Scientist: The target is small ribosomal subunit protein bS20 from Actinomycetes: MANIKSQKKRVLTNEKRRQRNQAIRSAVRTEIRKFREAVASGDKAAAEAQLRVASRAMDKAVTKGVFHRNNGANKKSKMANAFNKMS

The starting antibody Fv, numbered sequentially along each chain, is: VH: QVQLQQSGPRLVRPSQTLSLTCAISGDSVTNEDYGWSWIRQSPSRGLEWLGRTDPGEPPGNYYAVSVKSRITVNPDTSRNQFTLQLNSVTPEDTALYYCARSDMSNLFGTKLDYWGQGTLVTVSS VL: QSALTQPASVSGSPGQSITISCTGTSSEVENMIYVSWYQQHPDKAPKVLLYDVSKRASGVSSRFSGSKSGNTASLTISGLQAEDQADYHCSSADTGLTVVFGGGTKLTVL

A model of the two together, with the target as the first chain:
């Protein structure tokens, strides 16, 4: 059977991974929120700039395995659609 | 199936804090695809959107200008619910209060797809 | 006053089409972004009919359609039926990621 030290190390390693993944998710959510706020304010230049920033953040998070690729593509599509609907 | 079950007092005295709770089943208050809103309705003002808590750490909180100085909406992850606190109430806050789930698929939470049963709150001496 | 103006009431006969308007009337709602429509029968919570101006919610009849021109959104109900008698509310996104509702419209089916 696995020794107790090996099980405790595995638990600590899993907790560090969870914390890192949560930090990455939080960072992506923050950039998406900034994009939503720029669109809501009608500031098209800010929204365009933030669309690029938020899309890049999502792509990086997908590459790190924090978000499923399909979820990432869906959110990017939603942001692009919202931007394209700005007059 | 998503259900929203409201609870809280039905009578509140002027100047006190109105507190309501909305318990969620069939979904999680932390679901990234949804925000969680409070709306009220009165004969004189119709439906009035009050505020929303969006998922995040910390959550994003957004409030109608008319109540922004007095309102707080908080998620409660441990109980899978969200709350409304409205400070310094007056008789004009008498209304039927609803909680609702805001579908964030358009990123603005304007699709309120599931609603609680409503709680009639009277503010009176 | 509501930042979205709806007529207080409209009426129609069974089989007819009716249209309910929703107009932004303040600087905060000039663009009528992401308009939603709700049906509310007496003593019931509102039920979403349309979102994003013209998209129907799941299970909503194709008799309900939506459009927008400038700062005015419209809900059209074709083939009017007795059960369509209800209150109808519009909503729009506003600045600061907030939401506003119209004053509501009472539809009477004659």
């Amino acid at each position: 059977m696995a020794n107790i030290k090996s099980q405790k190390k595995r638990v600590l390693t899993n907790e560090k991974r969870r914390q890192r993944n949560q930090a990455i998710r939080s960072a992506v959510r923050t950039e998406i929120r900034k994009f939503r706020e720029a669109v809501a304010s009608g500031d098209k230049a800010a929204a365009e700039a933030q669309l690029r920033v938020a899309s890049r953040a999502m792509d990086k998070a997908v590459t790190k395995g924090v978000f499923h690729r399909n979820n990432g593509a869906n959110k990017k599509s939603k942001m692009a659609n919202a931007f394209n609907k700005m007059s | 199936q998503v259900q929203l079950q409201q609870s809280g007092p039905r009578l509140v005295r002027p100047s006190q804090t109105l507190s309501l709770t909305c318990a969620i089943s069939g979904d999680s208050v932390t679901n990234e695809d949804y925000g969680w809103s409070w709306i009220r309705q009165s004969p004189s003002r119709g439906l009035e959107w009050l505020g929303r808590t969006d998922p995040g750490e910390p959550p994003g909180n957004y409030y109608a200008v008319s109540v922004k100085s007095r309102i707080t909406v908080n998620p409660d992850t441990s109980r899978n619910q969200f709350t409304l606190q409205l400070n310094s109430v007056t008789p004009e806050d008498t209304a039927l209060y609803y909680c609702a789930r805001s579908d964030m698929s358009n990123l603005f939470g304007t699709k309120l797809d599931y609603w609680g049963q409503g709680t009639l709150v009277t503010v009176s001496s | 006053q509501s930042a979205l103006t709806q007529p207080a009431s409209v009426s129609g006969s069974p089989g007819q089409s009716i249209t309910i308007s929703c107009t932004g009337t303040s600087s905060e709602v000039e663009n009528m972004i992401y308009v939603s429509w709700y049906q509310q029968h007496p003593d019931k919570a509102p039920k979403v009919l349309l979102y994003d101006v013209s998209k129907r919610a799941s299970g909503v009849s194709s008799r309900f359609s939506g459009s927008k021109s400038g700062n005015t959104a419209s809900l059209t109900i074709s083939g009017l039926q007795a059960e369509d008698q209800a209150d109808y509310h519009c909503s729009s996104a506003d600045t600061g990621l907030t939401v506003v509702f119209g004053g509501g419209t009472k539809l009477t089916v004659l």

Colleague: All structures and binding outcomes here are computed, not measured.

Scientist: What's the binding verdict on VL Asp94→Ala, in CDR-L3?

Colleague: Favorable: much stronger predicted binding, so it becomes the parent for the next step. Both residues only graze target Ala40. Elsewhere, VH Phe108 gains packing on target Arg36, while VH Glu57 loses a backbone hydrogen bond to target Ser26 and VL Leu97 stops packing on Ala40. Removing a charge at the interface's edge may help, but the contacts don't explain so large a gain.

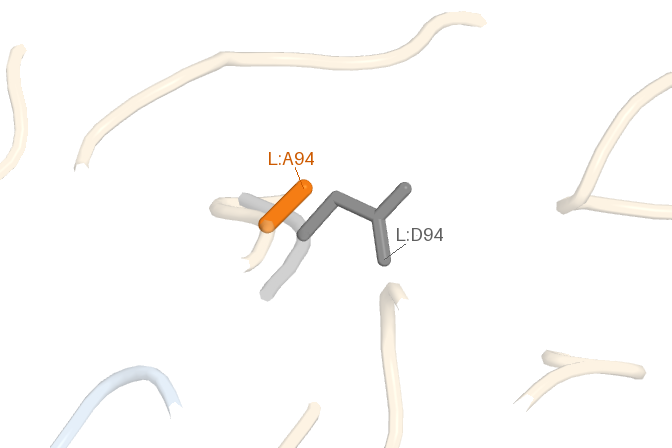
VL Asp94→Ala, with the old side chain gray and the new one orange; target residues, blue in other close-ups, are too distant to appear. Dashes in these pictures mark polar contacts in a single prediction; the description keeps to bonds found in a majority of the models.

Scientist: What does VH Gly60→Glu, in CDR-H2, do to the strength of the complex?

Colleague: Nothing notable in the prediction, so the parent stays. Glycine has no steady contact, whereas glutamate rests against target Arg29 and forms a salt bridge with target Arg33. VH Pro58 gains a backbone hydrogen bond to Arg29, but VH Glu32 loses its salt bridge there, so the effects may cancel.

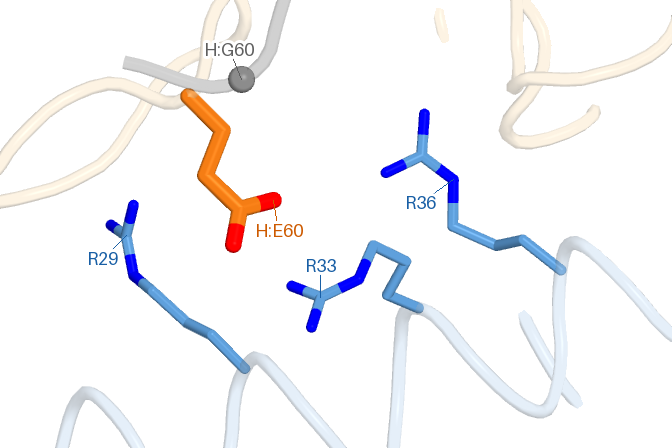
VH Gly60→Glu with target Arg29, Arg33 and Arg36.

Scientist: Which binds more tightly, the parent or the CDR-H3 variant VH Leu107→Trp?

Colleague: The parent, by a wide predicted margin. Leucine lies against target Arg36, Lys78 and Met79 and makes a backbone hydrogen bond to Arg36. With tryptophan, the complex can't be modelled reliably. Its double ring may be too bulky for this spot between helices.

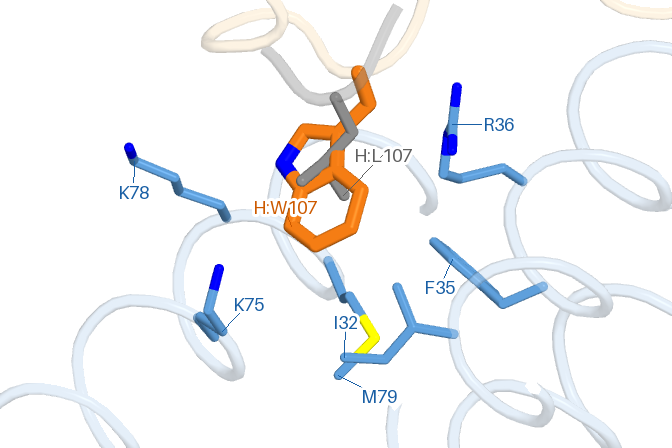
VH Leu107→Trp with target residues including Phe35, Arg36, Lys78 and Met79.

Scientist: Should I expect VH Met104→Gly, in the same loop, to boost binding?

Colleague: No, expect a steep decline. Methionine only brushes target Arg36, yet the glycine variant has no dependable binding arrangement. Direct contact hardly accounts for that; perhaps methionine supports the shape of CDR-H3, which glycine would loosen.

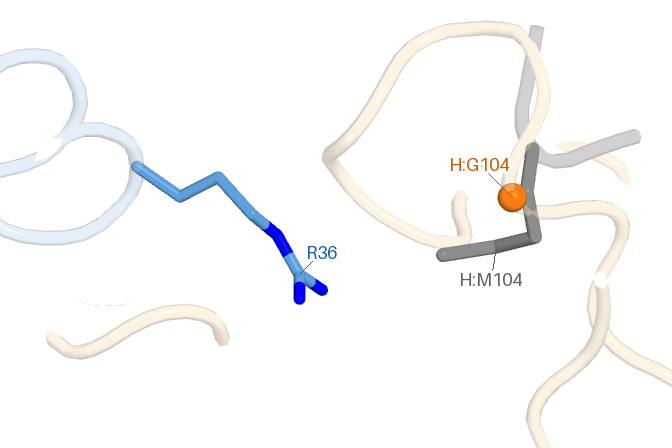
VH Met104→Gly beside target Arg36.

Scientist: Suppose I claim VL Glu30→Gly, in CDR-L1, makes a better binder. Do you agree?

Colleague: Yes, it's predicted to bind better, and it becomes the parent. Glutamate scarcely reaches target Ser41, while glycine makes a backbone-to-backbone hydrogen bond with target Ala40. VL Ile33 also gains packing on target Met86. Losing the charged side chain plausibly lets the loop approach more closely.

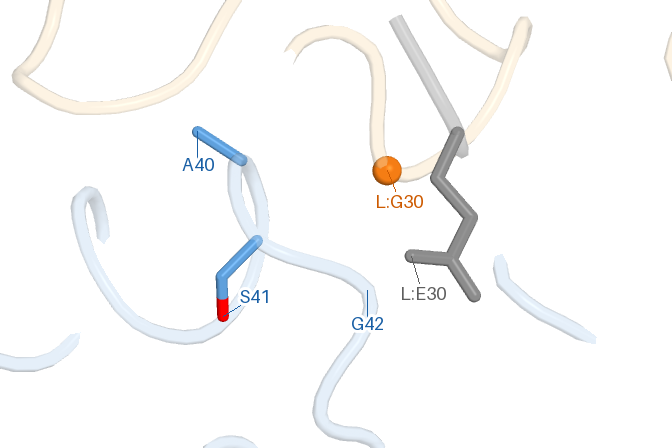
VL Glu30→Gly with target Ala40, Ser41 and Gly42.

Scientist: What's the verdict on VL Ala93→Leu, in CDR-L3?

Colleague: Favorable: stronger computed binding, and the change is carried forward. Alanine has no lasting contact, but leucine reaches target Ala40. VH Phe108 also settles against target Ala82, although VL Asn31 loses a hydrogen bond to the backbone of target Val39. A larger nonpolar side chain probably fills this space better.

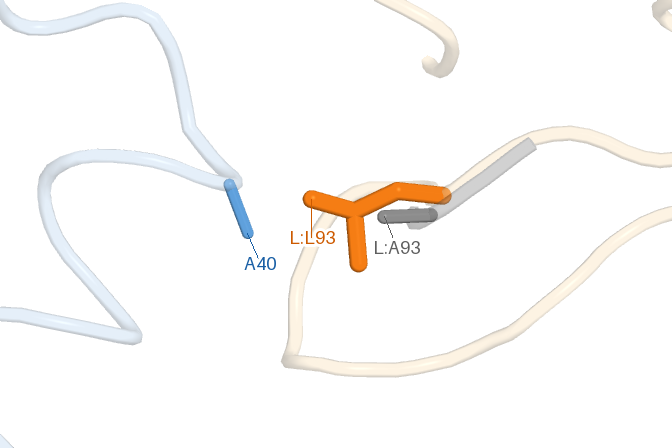
VL Ala93→Leu beside target Ala40.

Scientist: What does VL Leu93→Val then do to the complex's strength?

Colleague: Nothing notable is predicted, so leucine stays. The shorter valine only skims target Ala40, and VH Phe108 loses its packing on target Ala82. Hydrogen bonds return from VL Gly30 and Asn31 to the target backbone at Ala40 and Val39, which may compensate.

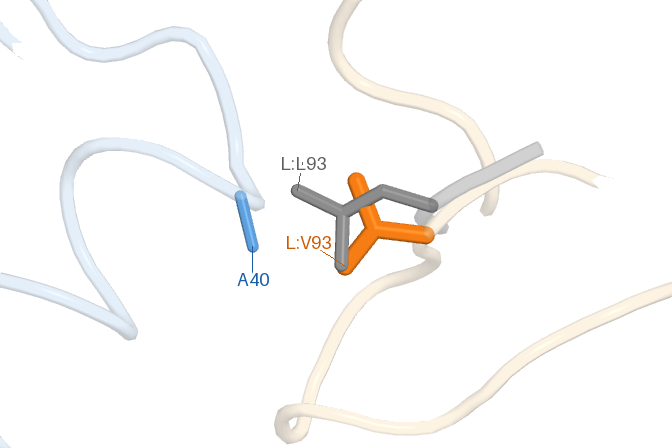
VL Leu93→Val beside target Ala40.

Scientist: Compare VL Tyr34→Trp, in CDR-L1, with the parent: which holds the target more tightly?

Colleague: Neither; they're modelled as equivalent, and tyrosine remains. Tyrosine lies against target Lys85. Tryptophan keeps that contact and adds target Val39 and Ala82, so the larger ring fits, but with no evident benefit.

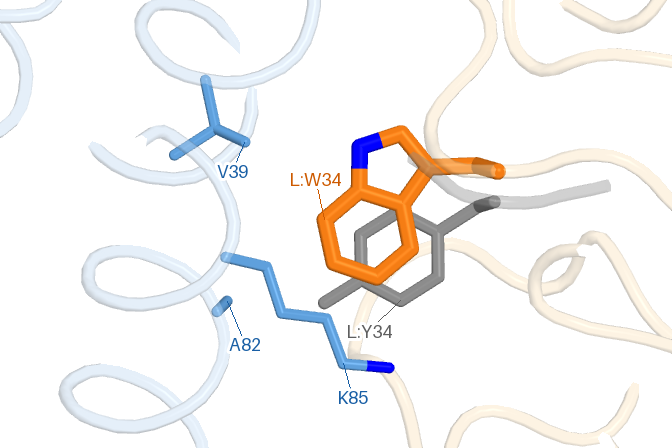
VL Tyr34→Trp with target Val39, Ala82 and Lys85.

Scientist: Should I expect a boost from VH Glu57→Ser, in CDR-H2?

Colleague: No, expect about the same binding, so the parent stands. Glutamate makes only glancing contact with target Gln22, Ser26 and Arg29, and serine with Gln22 and Arg29. Neither seems to contribute much.

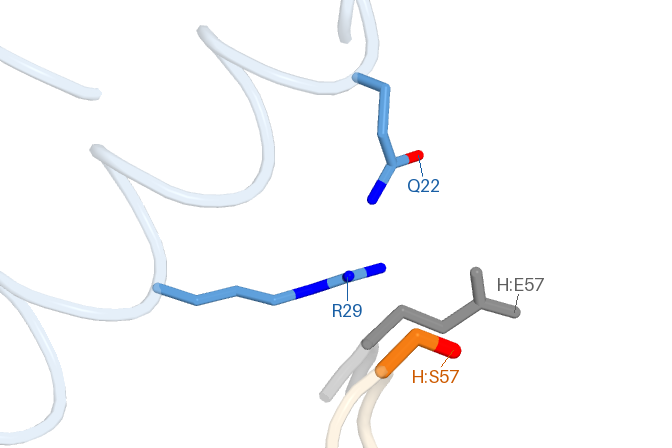
VH Glu57→Ser with target Gln22 and Arg29.

Scientist: Claim: VL Thr95→Met, in CDR-L3, improves on the parent. Agree or disagree?

Colleague: Disagree; it's predicted to be about equal and isn't kept. Threonine grazes target Ala40 and Ser41. Methionine sits more fully against Ser41, but VH Leu107 loses its packing on target Arg36, possibly offsetting that.

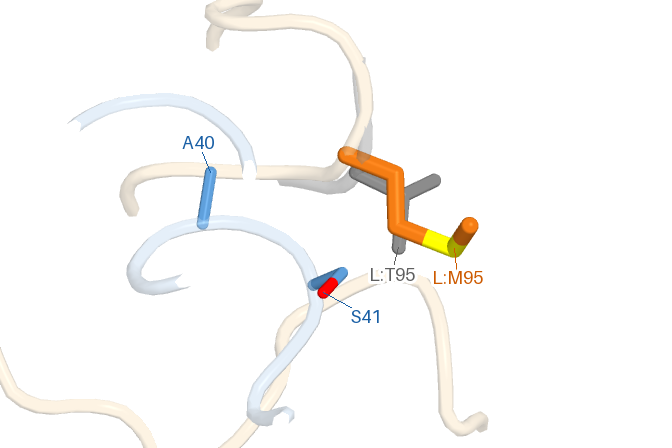
VL Thr95→Met with target Ala40 and Ser41.

Scientist: What's the binding verdict on VH Phe108→Arg, in CDR-H3?

Colleague: Unfavorable: far weaker predicted binding. Phenylalanine nestles against target Arg36, Val39 and Ala82, while the arginine variant can't be placed with confidence. A positive charge probably suits neither the nonpolar patch nor the neighboring Arg36.

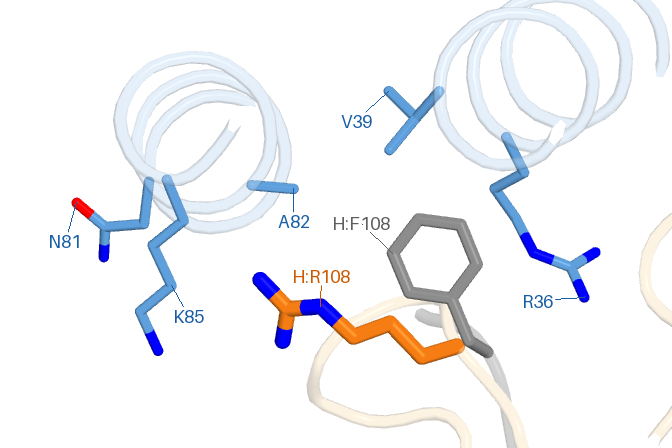
VH Phe108→Arg with target residues including Arg36, Val39, Ala82 and Lys85.

Scientist: And what does VH Phe108→Met do to binding strength?

Colleague: Nothing notable, as computed, so phenylalanine stays. Methionine still covers target Arg36 and Val39, though not Ala82, and VH Leu107 stops packing on Arg36. This suggests that hydrophobic character matters more here than an aromatic ring.

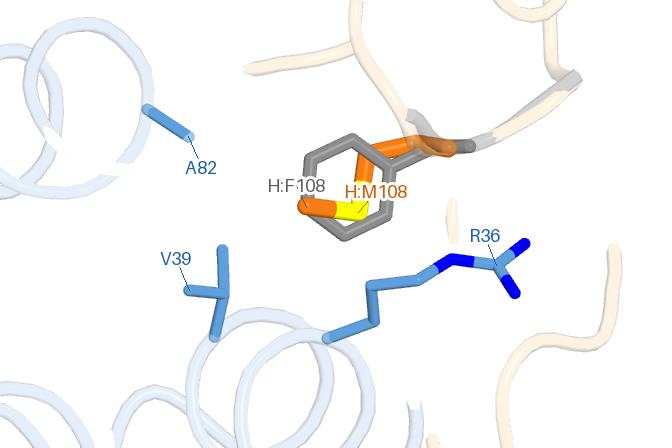
VH Phe108→Met with target Arg36, Val39 and Ala82.

Scientist: Between the parent and VH Ser105→Trp, also in CDR-H3, which binds more tightly?

Colleague: The parent is predicted to. Serine hardly meets target Lys78, whereas tryptophan presses against it, and VL Leu97 gains packing on target Ala40. Those added contacts don't explain the decline; the bulky ring might strain the loop.

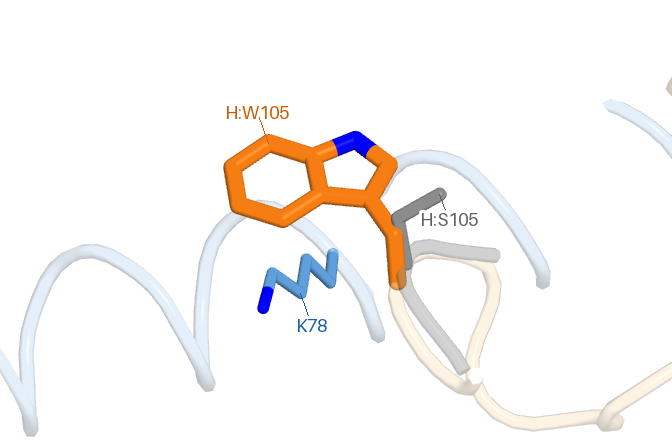
VH Ser105→Trp beside target Lys78.

Scientist: Is VH Leu107→Tyr likely to boost binding?

Colleague: No, expect no real change, and leucine is retained. Tyrosine keeps leucine's contacts and adds target Phe35 and Ala82, but the antibody shifts. VH Glu57 gains a salt bridge with target Arg29 and packing on target Lys75, and VH Pro58 leans on Arg29. Meanwhile, the salt bridges from VH Glu32 to Arg29 and VH Asp54 to target Arg36 break. A single ring seems to fit by trading contacts.

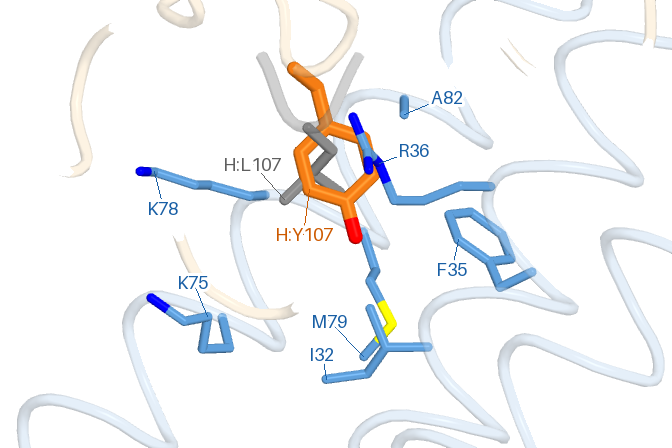
VH Leu107→Tyr with target residues including Phe35, Arg36, Lys78, Met79 and Ala82.

Scientist: Would you agree that VL Leu93→Tyr makes a better binder?

Colleague: No, the prediction is about equal, so leucine stays. Both side chains rest on target Ala40. VL Gly30 regains its backbone hydrogen bond there, VL Ile33 meets target Ala82, and VL Leu97 meets target Arg33, while VH Phe108 loses Ala82. The position apparently accepts several side chains larger than alanine.

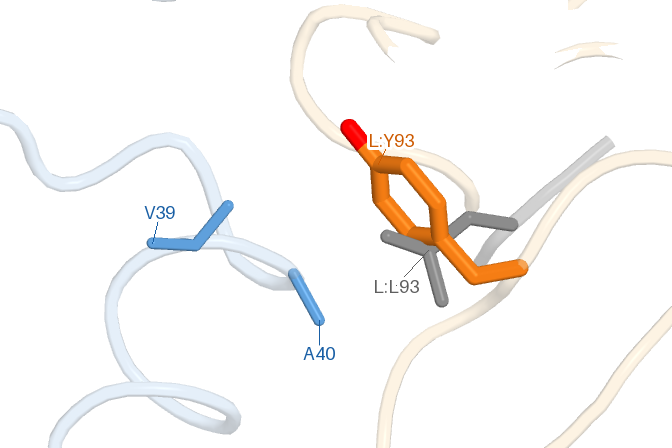
VL Leu93→Tyr with target Val39 and Ala40.

Scientist: What's the verdict on VL Tyr34→Arg?

Colleague: Unfavorable: weaker predicted binding. Tyrosine's ring packs along target Lys85, whereas arginine brings a positive charge close to that lysine. Repulsion and lost packing are the likely causes.

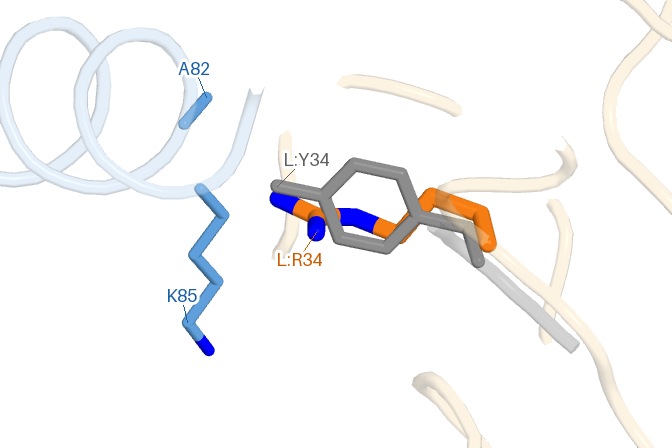
VL Tyr34→Arg with target Ala82 and Lys85.

Scientist: Which design ranks best overall?

Colleague: The one carrying VL Glu30→Gly/Ala93→Leu/Asp94→Ala. It's predicted to bind far better than the start, with a confidently modelled interface: VH: QVQLQQSGPRLVRPSQTLSLTCAISGDSVTNEDYGWSWIRQSPSRGLEWLGRTDPGEPPGNYYAVSVKSRITVNPDTSRNQFTLQLNSVTPEDTALYYCARSDMSNLFGTKLDYWGQGTLVTVSS VL: QSALTQPASVSGSPGQSITISCTGTSSEVGNMIYVSWYQQHPDKAPKVLLYDVSKRASGVSSRFSGSKSGNTASLTISGLQAEDQADYHCSSLATGLTVVFGGGTKLTVL

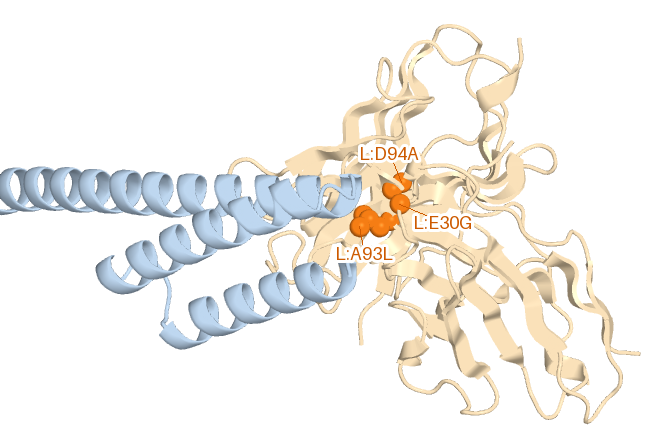
The final complex, with the target pale blue, the binder pale orange and side chains that differ from the start as orange spheres.

Scientist: So what does this target want from a binder?

Colleague: The predictions favor hydrophobic packing against its helices, with acidic partners for nearby arginines. CDR-H3 is central: leucine or tyrosine at VH 107 against target Arg36, Lys78 and Met79, and phenylalanine or methionine at VH 108 against target Arg36 and Val39. In the best design, VH Glu32 and Asp54 pair with target Arg29 and Arg36, and VH Tyr62 hydrogen-bonds to target Arg33.

In VL, they favor an aromatic ring at 34 against target Lys85. Near target Ala40, they prefer glycine at VL 30 and alanine at VL 94 to acidic residues, with leucine, valine or tyrosine at VL 93.

They disfavor arginine at VH 108 or VL 34, tryptophan at VH 105 or 107, and glycine at VH 104. Extra contacts alone don't reliably improve predicted binding.